The target is a gamma-glutamylcyclotransferase family protein from Demequina.

Target sequence: MTIEHPARLVAAAPADAPAHDAGLDLPYIVYGTLRPGGLNSHLVTTHGGRWGASLALPGYVMLDSPHGYPYLVPLDPARASAVPVRADLVEPPADATAQAALRAALDELETYRGPGGDNEYERVAVRIDDAGVERCAWIYVVSAAVPTEGLPLIGHGDWMEWSRA

Starting binder sequence: MSRRERRRLERELERERERLARELTPDEAKVFNQMARSIERHVKDLELRGRAYKKIFELVKKHGGKRDRDFIIESKKVMQKILREQQ

Structure prediction before any mutation:
């Protein structure tokens, strides 16, 4: 019997983060509508993505946007008490053309147009440990340009439970 | 408005939301119901909530239940306008 171990976050903002237009072979961390069973989960599989390890994301809070999807905001590093956000990895396909198509579909869904764009989310890199292998992974976090004041906190960090309630 | 009156109006709006959902395909209804729960969490003025249900219903139907970029842009504009009026 094989038990899959969760991946874990190692560092935000790694010094070896790829350029925004590179790293097409890196996984994506999904915590909202793209998770297995989420409203947009078919976008992942249509473009050849596969679900990998689950993971918990300490160091973030999850907010309920009024638009039917969550925002993730970095927690103040001095506050260690937040419940980790529930997430999953999306592994990209091996084919380079398919990797680029998955990237384009995710960037379009998240309204990310590159650095300095009119973005709702920013695609940033973090370092994770997945089965003893450290690598970068992409995550979409809410852009600083988006007002988040007063949005409800999703205190348990689980979008799938929150969105069903 | 009294607490009892508000609860009655909320139940009426829930029934309207359910009627609207029944006019949708299963895929459309999934999106509409998730948006409706978001509306309930963010729109406390009951007249505006009813308006938001109707506007979001029309967008879900127009886009066939897809949450593509155009749907996100249009629904975001609807919600921003509703929330501004509530303030």
């Amino acid at each position: 019997m094989t038990i899959e171990h969760p991946a874990r976050l190692v560092a935000a903002a790694p010094a070896d983060a790829p350029a925004h237009d590179a790293g097409l072979d890196l996984p994506y961390i999904v915590y909202g509508t793209l998770r297995p069973g989420g409203l947009n989960s078919h976008l992942v599989t249509t473009h050849g993505g596969r679900w990998g390890a689950s993971l918990a994301l300490p160091g973030y809070v999850m907010l309920d946007s009024p638009h039917g999807y969550p925002y993730l905001v970095p927690l103040d590093p001095a506050r260690a008490s937040a419940v980790p956000v529930r997430a999953d990895l999306v592994e990209p396909p091996a084919d380079a053309t398919a990797q680029a198509a998955l990237r384009a579909a995710l960037d379009e869904l998240e309204t990310y147009r590159g650095p300095g764009g009119d973005n709702e989310y920013e695609r940033v890199a973090v370092r994770i440990d997945d089965a003893g292998v450290e690598r970068c992974a992409w995550i979409y976090v809410v852009s600083a340009a988006v007002p988040t004041e007063g949005l409800p906190l999703i205190g348990h960090g689980d979008w799938m439970e929150w969105s069903r309630a | 408005m009294s607490r009892r009156e508000r609860r009655r109006l909320e139940r009426e709006l829930e029934r309207e939301r359910e009627r609207l959902a029944r006019e949708l395909t299963p895929d459309e209804a999934k999106v509409f119901n998730q948006m409706a729960r978001s509306i309930e969490r963010h729109v406390k003025d009951l007249e505006l909530r009813g308006r938001a249900y109707k506007k979001i219903f029309e967008l879900v139907k127009k886009h066939g239940g897809k949450r593509d970029r155009d749907f996100i842009i249009e629904s975001k504009k609807v919600m921003q306008k509703i929330l501004r009026e509530q303030q």

All structures and binding effects described here are computed rather than measured, and they may be mistaken.

The first mutant combines the binder edits p.His42Phe and p.Met79Tyr, and is expected to reduce affinity greatly. In the parent sequence, His42 of helix 2 hydrogen-bonds to the backbone of target Asp64 and rests against Asp64, Pro66 and Pro152, while Met79 of helix 4 only grazes target Pro66 and His67. Phenylalanine keeps a ring but lacks histidine's polar nitrogens. The mutant has no reliable bound model, and either edit could be responsible.

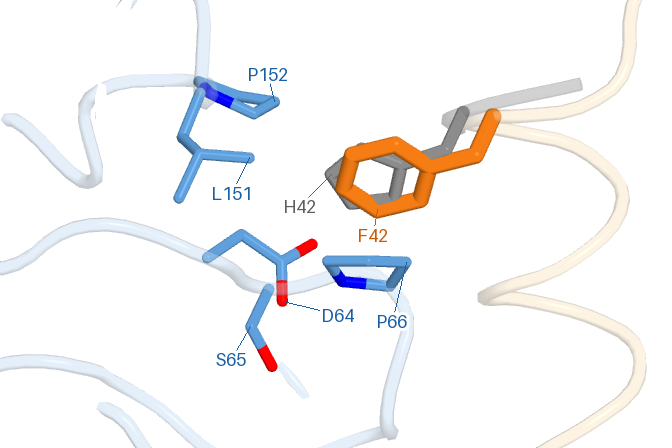
The p.His42Phe edit near target Asp64, Pro66 and Pro152, with the old side chain gray, the new one orange and target residues blue. The close-ups each come from a single predicted structure, whose polar contacts are dashed; the description keeps to bonds found in a majority of the models.

On its own, p.Ser38Leu in helix 2 is expected to reduce affinity sharply. The small serine hydrogen-bonds to the backbone of target Pro66. Leucine trades that bond for packing against Pro66, His67 and Gly68, while binder Lys30 and Gln34 lose touch with target Leu39, and Gln34 loses its bond to the Gly68 backbone. The extra bulk probably pushes the helix out of place.

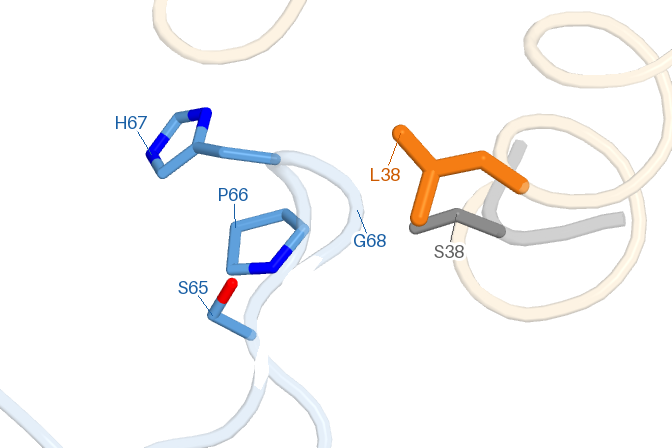
The p.Ser38Leu edit beside target Pro66, His67 and Gly68.

A large reduction in affinity is expected from p.Met79Lys. Methionine's faint contact with target Pro66 and His67 does little to explain this, yet with lysine the complex cannot be modelled with confidence. A charge may be poorly tolerated here, or methionine may support the binder's own fold.

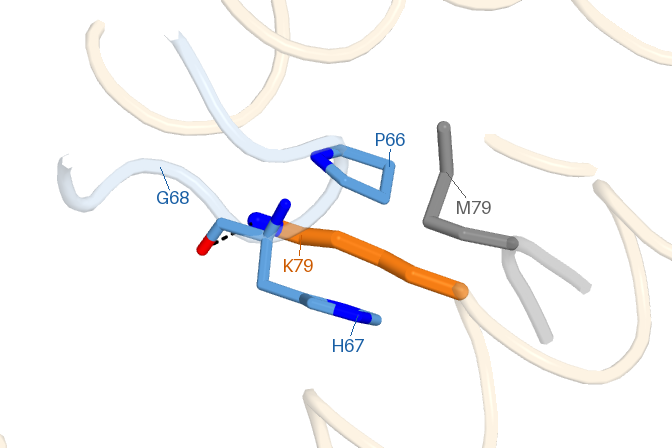
The p.Met79Lys edit near target Pro66 and His67.

Together, p.Arg41Trp and p.Ile72Lys are expected to reduce affinity. In helix 2, tryptophan keeps Arg41's contact with target Trp162 and adds Pro152, but gives up a salt bridge to Asp64. Binder Arg37 also moves its backbone-directed hydrogen bond from target Ser163 to Trp162. In helix 4, lysine retains Ile72's packing against target Tyr69, hydrogen-bonds to Thr111 and the Leu109 backbone, and pairs with Glu120. The lost salt bridge may outweigh these gains, though the edits are not separated.

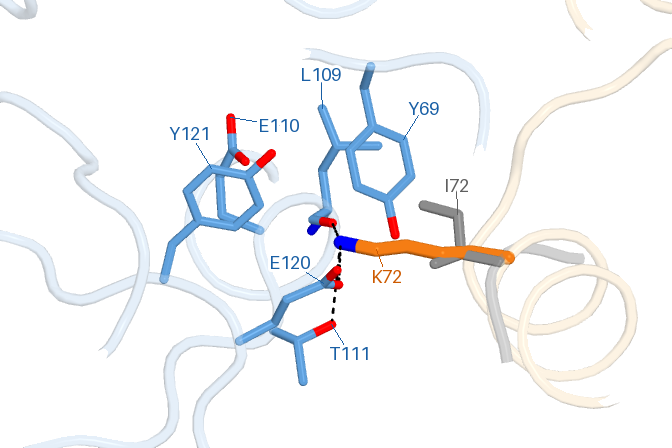
The p.Ile72Lys edit among target Tyr69, Leu109, Thr111 and Glu120.

The single edit p.His42Asn is expected to reduce affinity severely, and no dependable binding arrangement emerges. Asparagine can form hydrogen bonds, but it is shorter than histidine and has no ring to lay against target Pro66 and Pro152. Polarity alone appears insufficient at this position.

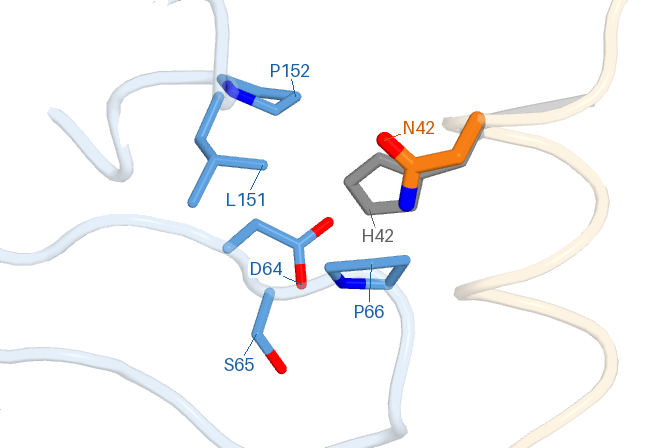
The p.His42Asn edit, laid onto the parent's pose, near target Asp64, Pro66 and Pro152.

Pairing p.His42Lys with p.Arg69Pro is also expected to reduce affinity greatly, again leaving the binder's placement uncertain. Lysine could in principle pair with target Asp64, but a flexible chain is a poor copy of a flat ring. Proline removes a helix 4 arginine that leans on target Glu108 and sits near the like charge of Arg113. The asparagine result suggests that losing His42 could be enough to explain the outcome.

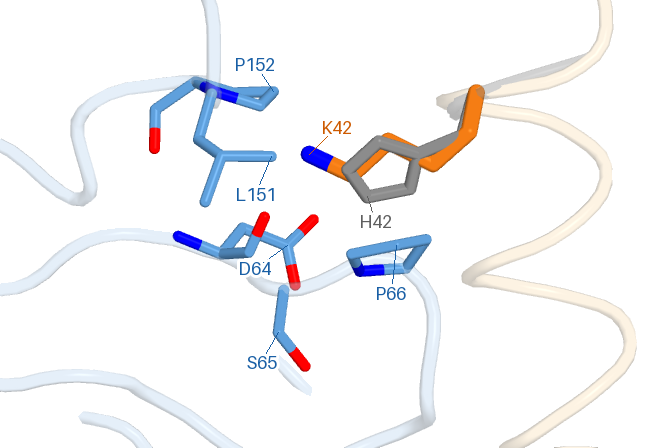
The p.His42Lys edit, laid onto the parent's pose, near target Asp64, Pro66 and Pro152.

Reduced affinity is expected for the mutant carrying p.Gln34Tyr and p.Arg69Pro. In helix 2, tyrosine preserves Gln34's packing against target Leu39 and Ser163 and its bond to the Gly68 backbone, and adds packing on Gly68 and a hydrogen bond to Trp159. Pro69 still touches target Glu108 and brings no charge near Arg113. These seemingly favorable contacts do not explain the decline.

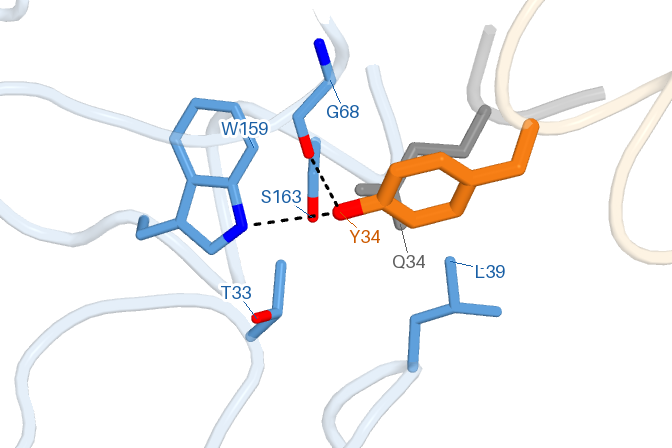
The p.Gln34Tyr edit among target Leu39, Gly68, Trp159 and Ser163.

The charge reversal p.Arg41Glu is expected to reduce affinity. Glutamate still lies against target Trp162, but cannot form a salt bridge with the equally negative Asp64. Binder Arg37 also loses its bond to the target Ser163 backbone, and binder Arg69 leaves Glu108. Both replacements of Arg41 forfeit the salt bridge, which suggests that packing alone is not enough here.

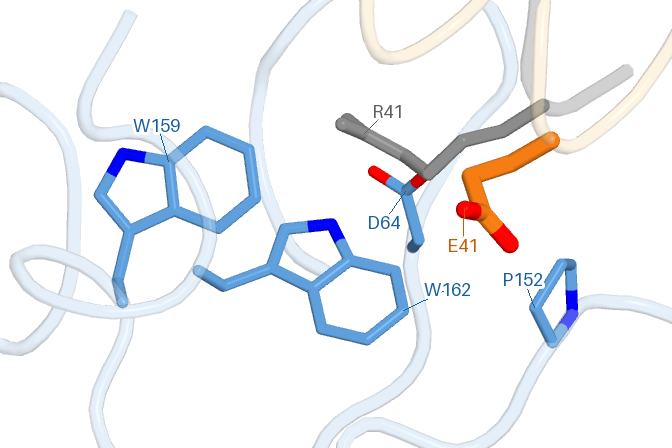
The p.Arg41Glu edit near target Asp64 and Trp162.

The combination of p.Arg67Gln and p.Ile72Arg is expected to enhance affinity. Gln67, in a binder loop, touches target Leu39 as arginine did. Arg72 keeps isoleucine's contact with target Tyr69, adds packing against Leu109 and hydrogen-bonds to the backbones of Glu108 and Leu109, although binder Arg69 slips off Glu108. Arginine's long stem and polar tip plausibly suit a ring lying beside available backbone carbonyls, but neither edit is tested alone. This mutant becomes the parent sequence.

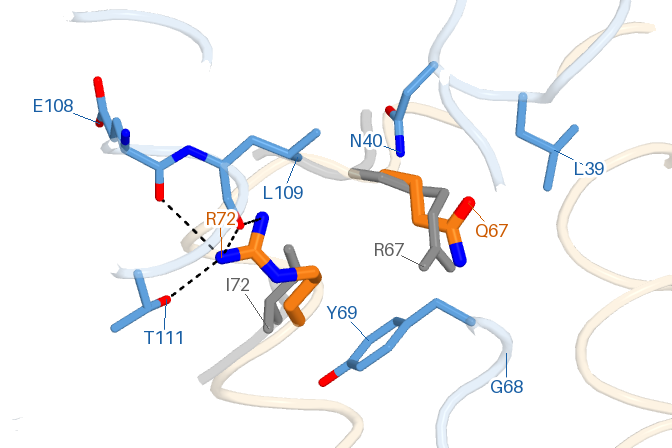
The p.Arg67Gln and p.Ile72Arg edits with target Leu39, Tyr69, Glu108 and Leu109.

With p.His42Trp and p.Met79Gln, affinity is expected to be much reduced. In the current parent, His42 hydrogen-bonds to the side chain of target Asp64 and the backbones of Asp64 and Ser65. Tryptophan keeps most of this and extends the packing to Leu151, but loses the Asp64 backbone bond. Gln79 settles against target His67, while binder Met35 leaves His67 and binder Arg37 loses its bond to Ser163. The larger ring may shift helix 2, though the change at position 79 could also be costly.

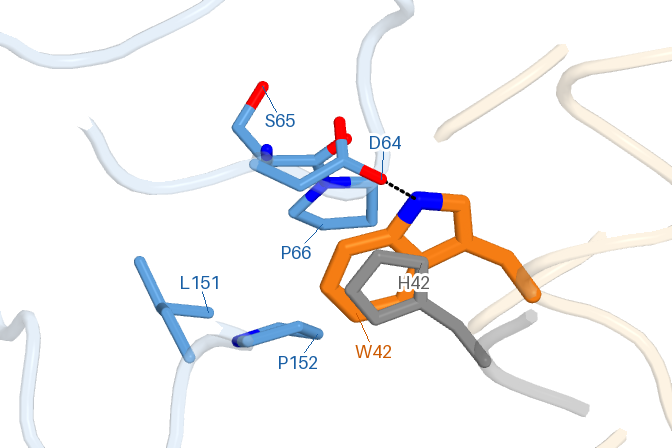
The p.His42Trp edit among target Asp64, Ser65, Pro66, Leu151 and Pro152.

Two helix 4 edits, p.Ile73Glu and p.Gln80Glu, are together expected to enhance affinity. Ile73 makes no lasting contact with the target, whereas Glu73 forms a salt bridge with target Arg113. Glu80, like the glutamine before it, only brushes target His67. The new ion pair is the visible gain, but a general drop in the binder's positive charge may also help. Both edits pass into the parent sequence.

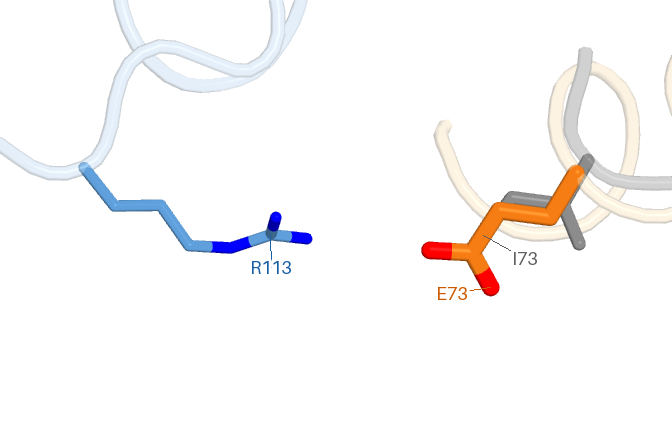
The p.Ile73Glu edit facing target Arg113.

The mutant with p.Arg69Gln and p.Lys76Ala is expected to reduce affinity substantially. In the parent, Lys76 of helix 4 lies against target His67 and Glu120 and forms a salt bridge with Glu120. Alanine hardly reaches His67 and cannot pair charges. Gln69 only skims target Glu108, where arginine rested, and Arg113. Binder Arg72 regains packing on target Tyr69 but loses its bond to the Glu108 backbone. Removal of the lysine is a likely cause, though it is not isolated.

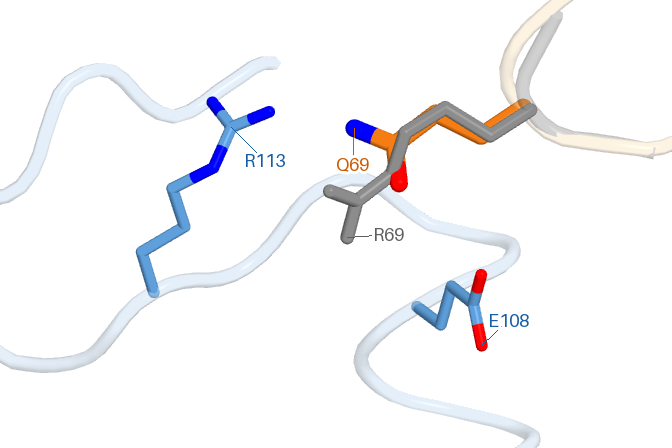
The p.Arg69Gln edit near target Glu108 and Arg113.

Introducing p.Arg69Pro with p.Glu80Ala is expected to leave affinity about unchanged. Proline keeps the contact with target Glu108, and alanine gives up a marginal one with His67. Binder Val31 gains packing on target Leu39 and binder Gln67 a hydrogen bond to Asn40, while the bridge from binder Glu73 to Arg113 disappears. Unless gains mask losses, neither Arg69 nor Glu80 seems essential. The parent sequence is retained.

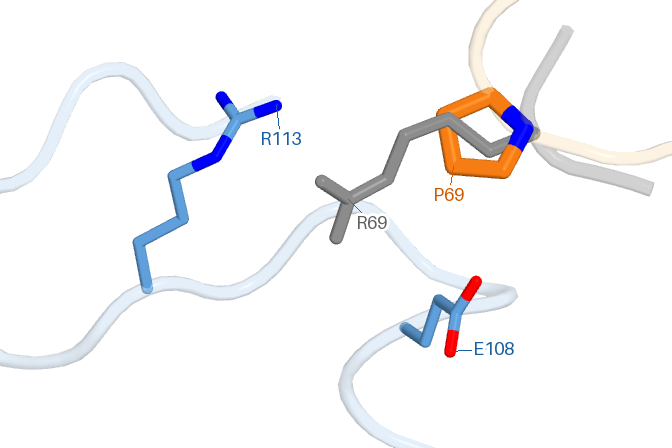
The p.Arg69Pro edit near target Glu108 and Arg113.

For p.His42Leu with p.Lys76Thr, a steep reduction in affinity is expected, and the model finds no convincing way to seat the binder. Leucine's side chain cannot make histidine's hydrogen bonds to target Asp64 and Ser65, and threonine is too short and uncharged to replace lysine's bridge to Glu120. Either loss might suffice.

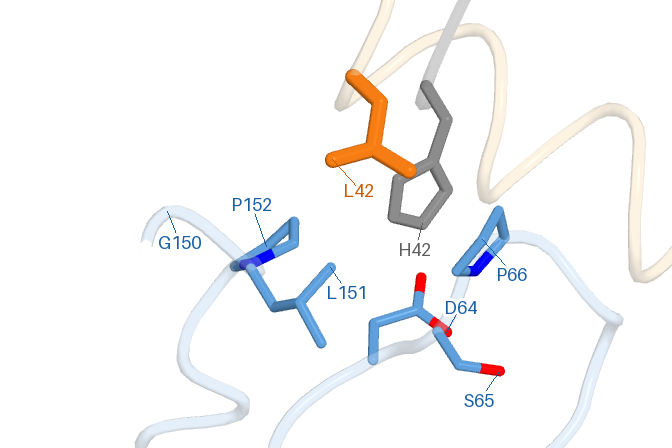
The p.His42Leu edit near target Asp64, Ser65, Pro66 and Pro152.

The loop edit p.Gln67Phe is expected to enhance affinity. Glutamine touches only target Leu39, whereas phenylalanine nestles among Thr33, Leu39, Asn40, Gly68 and Tyr69, and its backbone hydrogen-bonds to Asn40. Binder Arg72 packs against target Tyr69 and gains a salt bridge with Glu110. Burying the ring appears to outweigh the lost links from binder Gln34 to target Gly68, Arg72 to Glu108, and Glu73 to Arg113. The edit is kept.

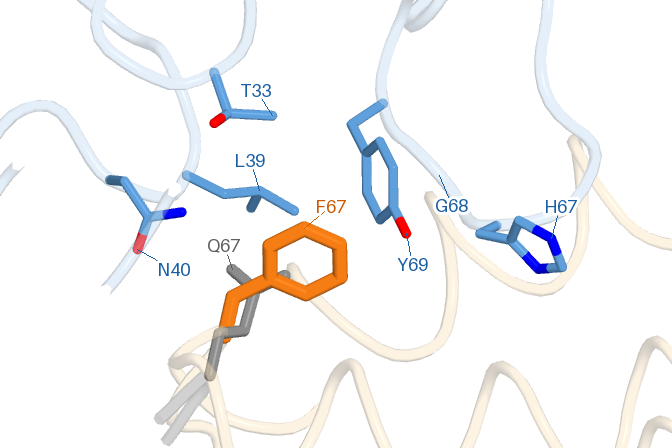
The p.Gln67Phe edit among target Thr33, Leu39, Asn40, Gly68 and Tyr69.

This mutant is the best design overall. Relative to the start it carries p.Arg67Phe, p.Ile72Arg, p.Ile73Glu and p.Gln80Glu, its interface is modelled with confidence, and its predicted affinity is far higher.

Final binder sequence: MSRRERRRLERELERERERLARELTPDEAKVFNQMARSIERHVKDLELRGRAYKKIFELVKKHGGKFDRDFREESKKVMEKILREQQ

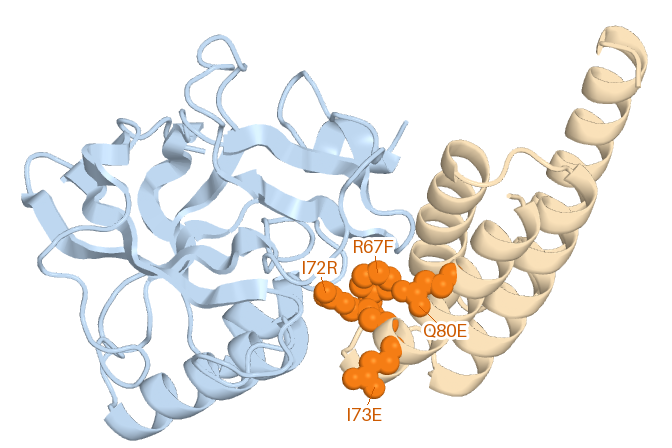
The final complex, with the target pale blue, the binder pale orange and side chains that differ from the start as orange spheres.

Against this target, the predictions favor a binder that grips the stretch from Asp64 to Tyr69 with two helices and a loop. Binder helix 2 does best with a small hydrogen-bonding residue at position 38 for the target Pro66 backbone, arginine at 41 for Asp64 and Trp162, and histidine at 42, whose compact polar ring combines bonding to Asp64 and Ser65 with packing on Pro66 and Pro152. Loop position 67 favors an aromatic ring between target Leu39 and Tyr69. Helix 4 favors long, positive side chains, with arginine at 72 for Tyr69, Leu109 and Glu110, and lysine at 76 for His67 and Glu120. Glutamates at binder positions 73 and 80 help as a pair, although the bridge to Arg113 does not persist, and position 69 appears more forgiving.

The predictions argue against replacing binder His42, adding bulk at 38, removing the positive charge at 41 or putting lysine at 79, and less certainly against shortening Lys76. Extra contacts are no guarantee of higher predicted affinity, especially when they displace hydrogen bonds and salt bridges along helix 2.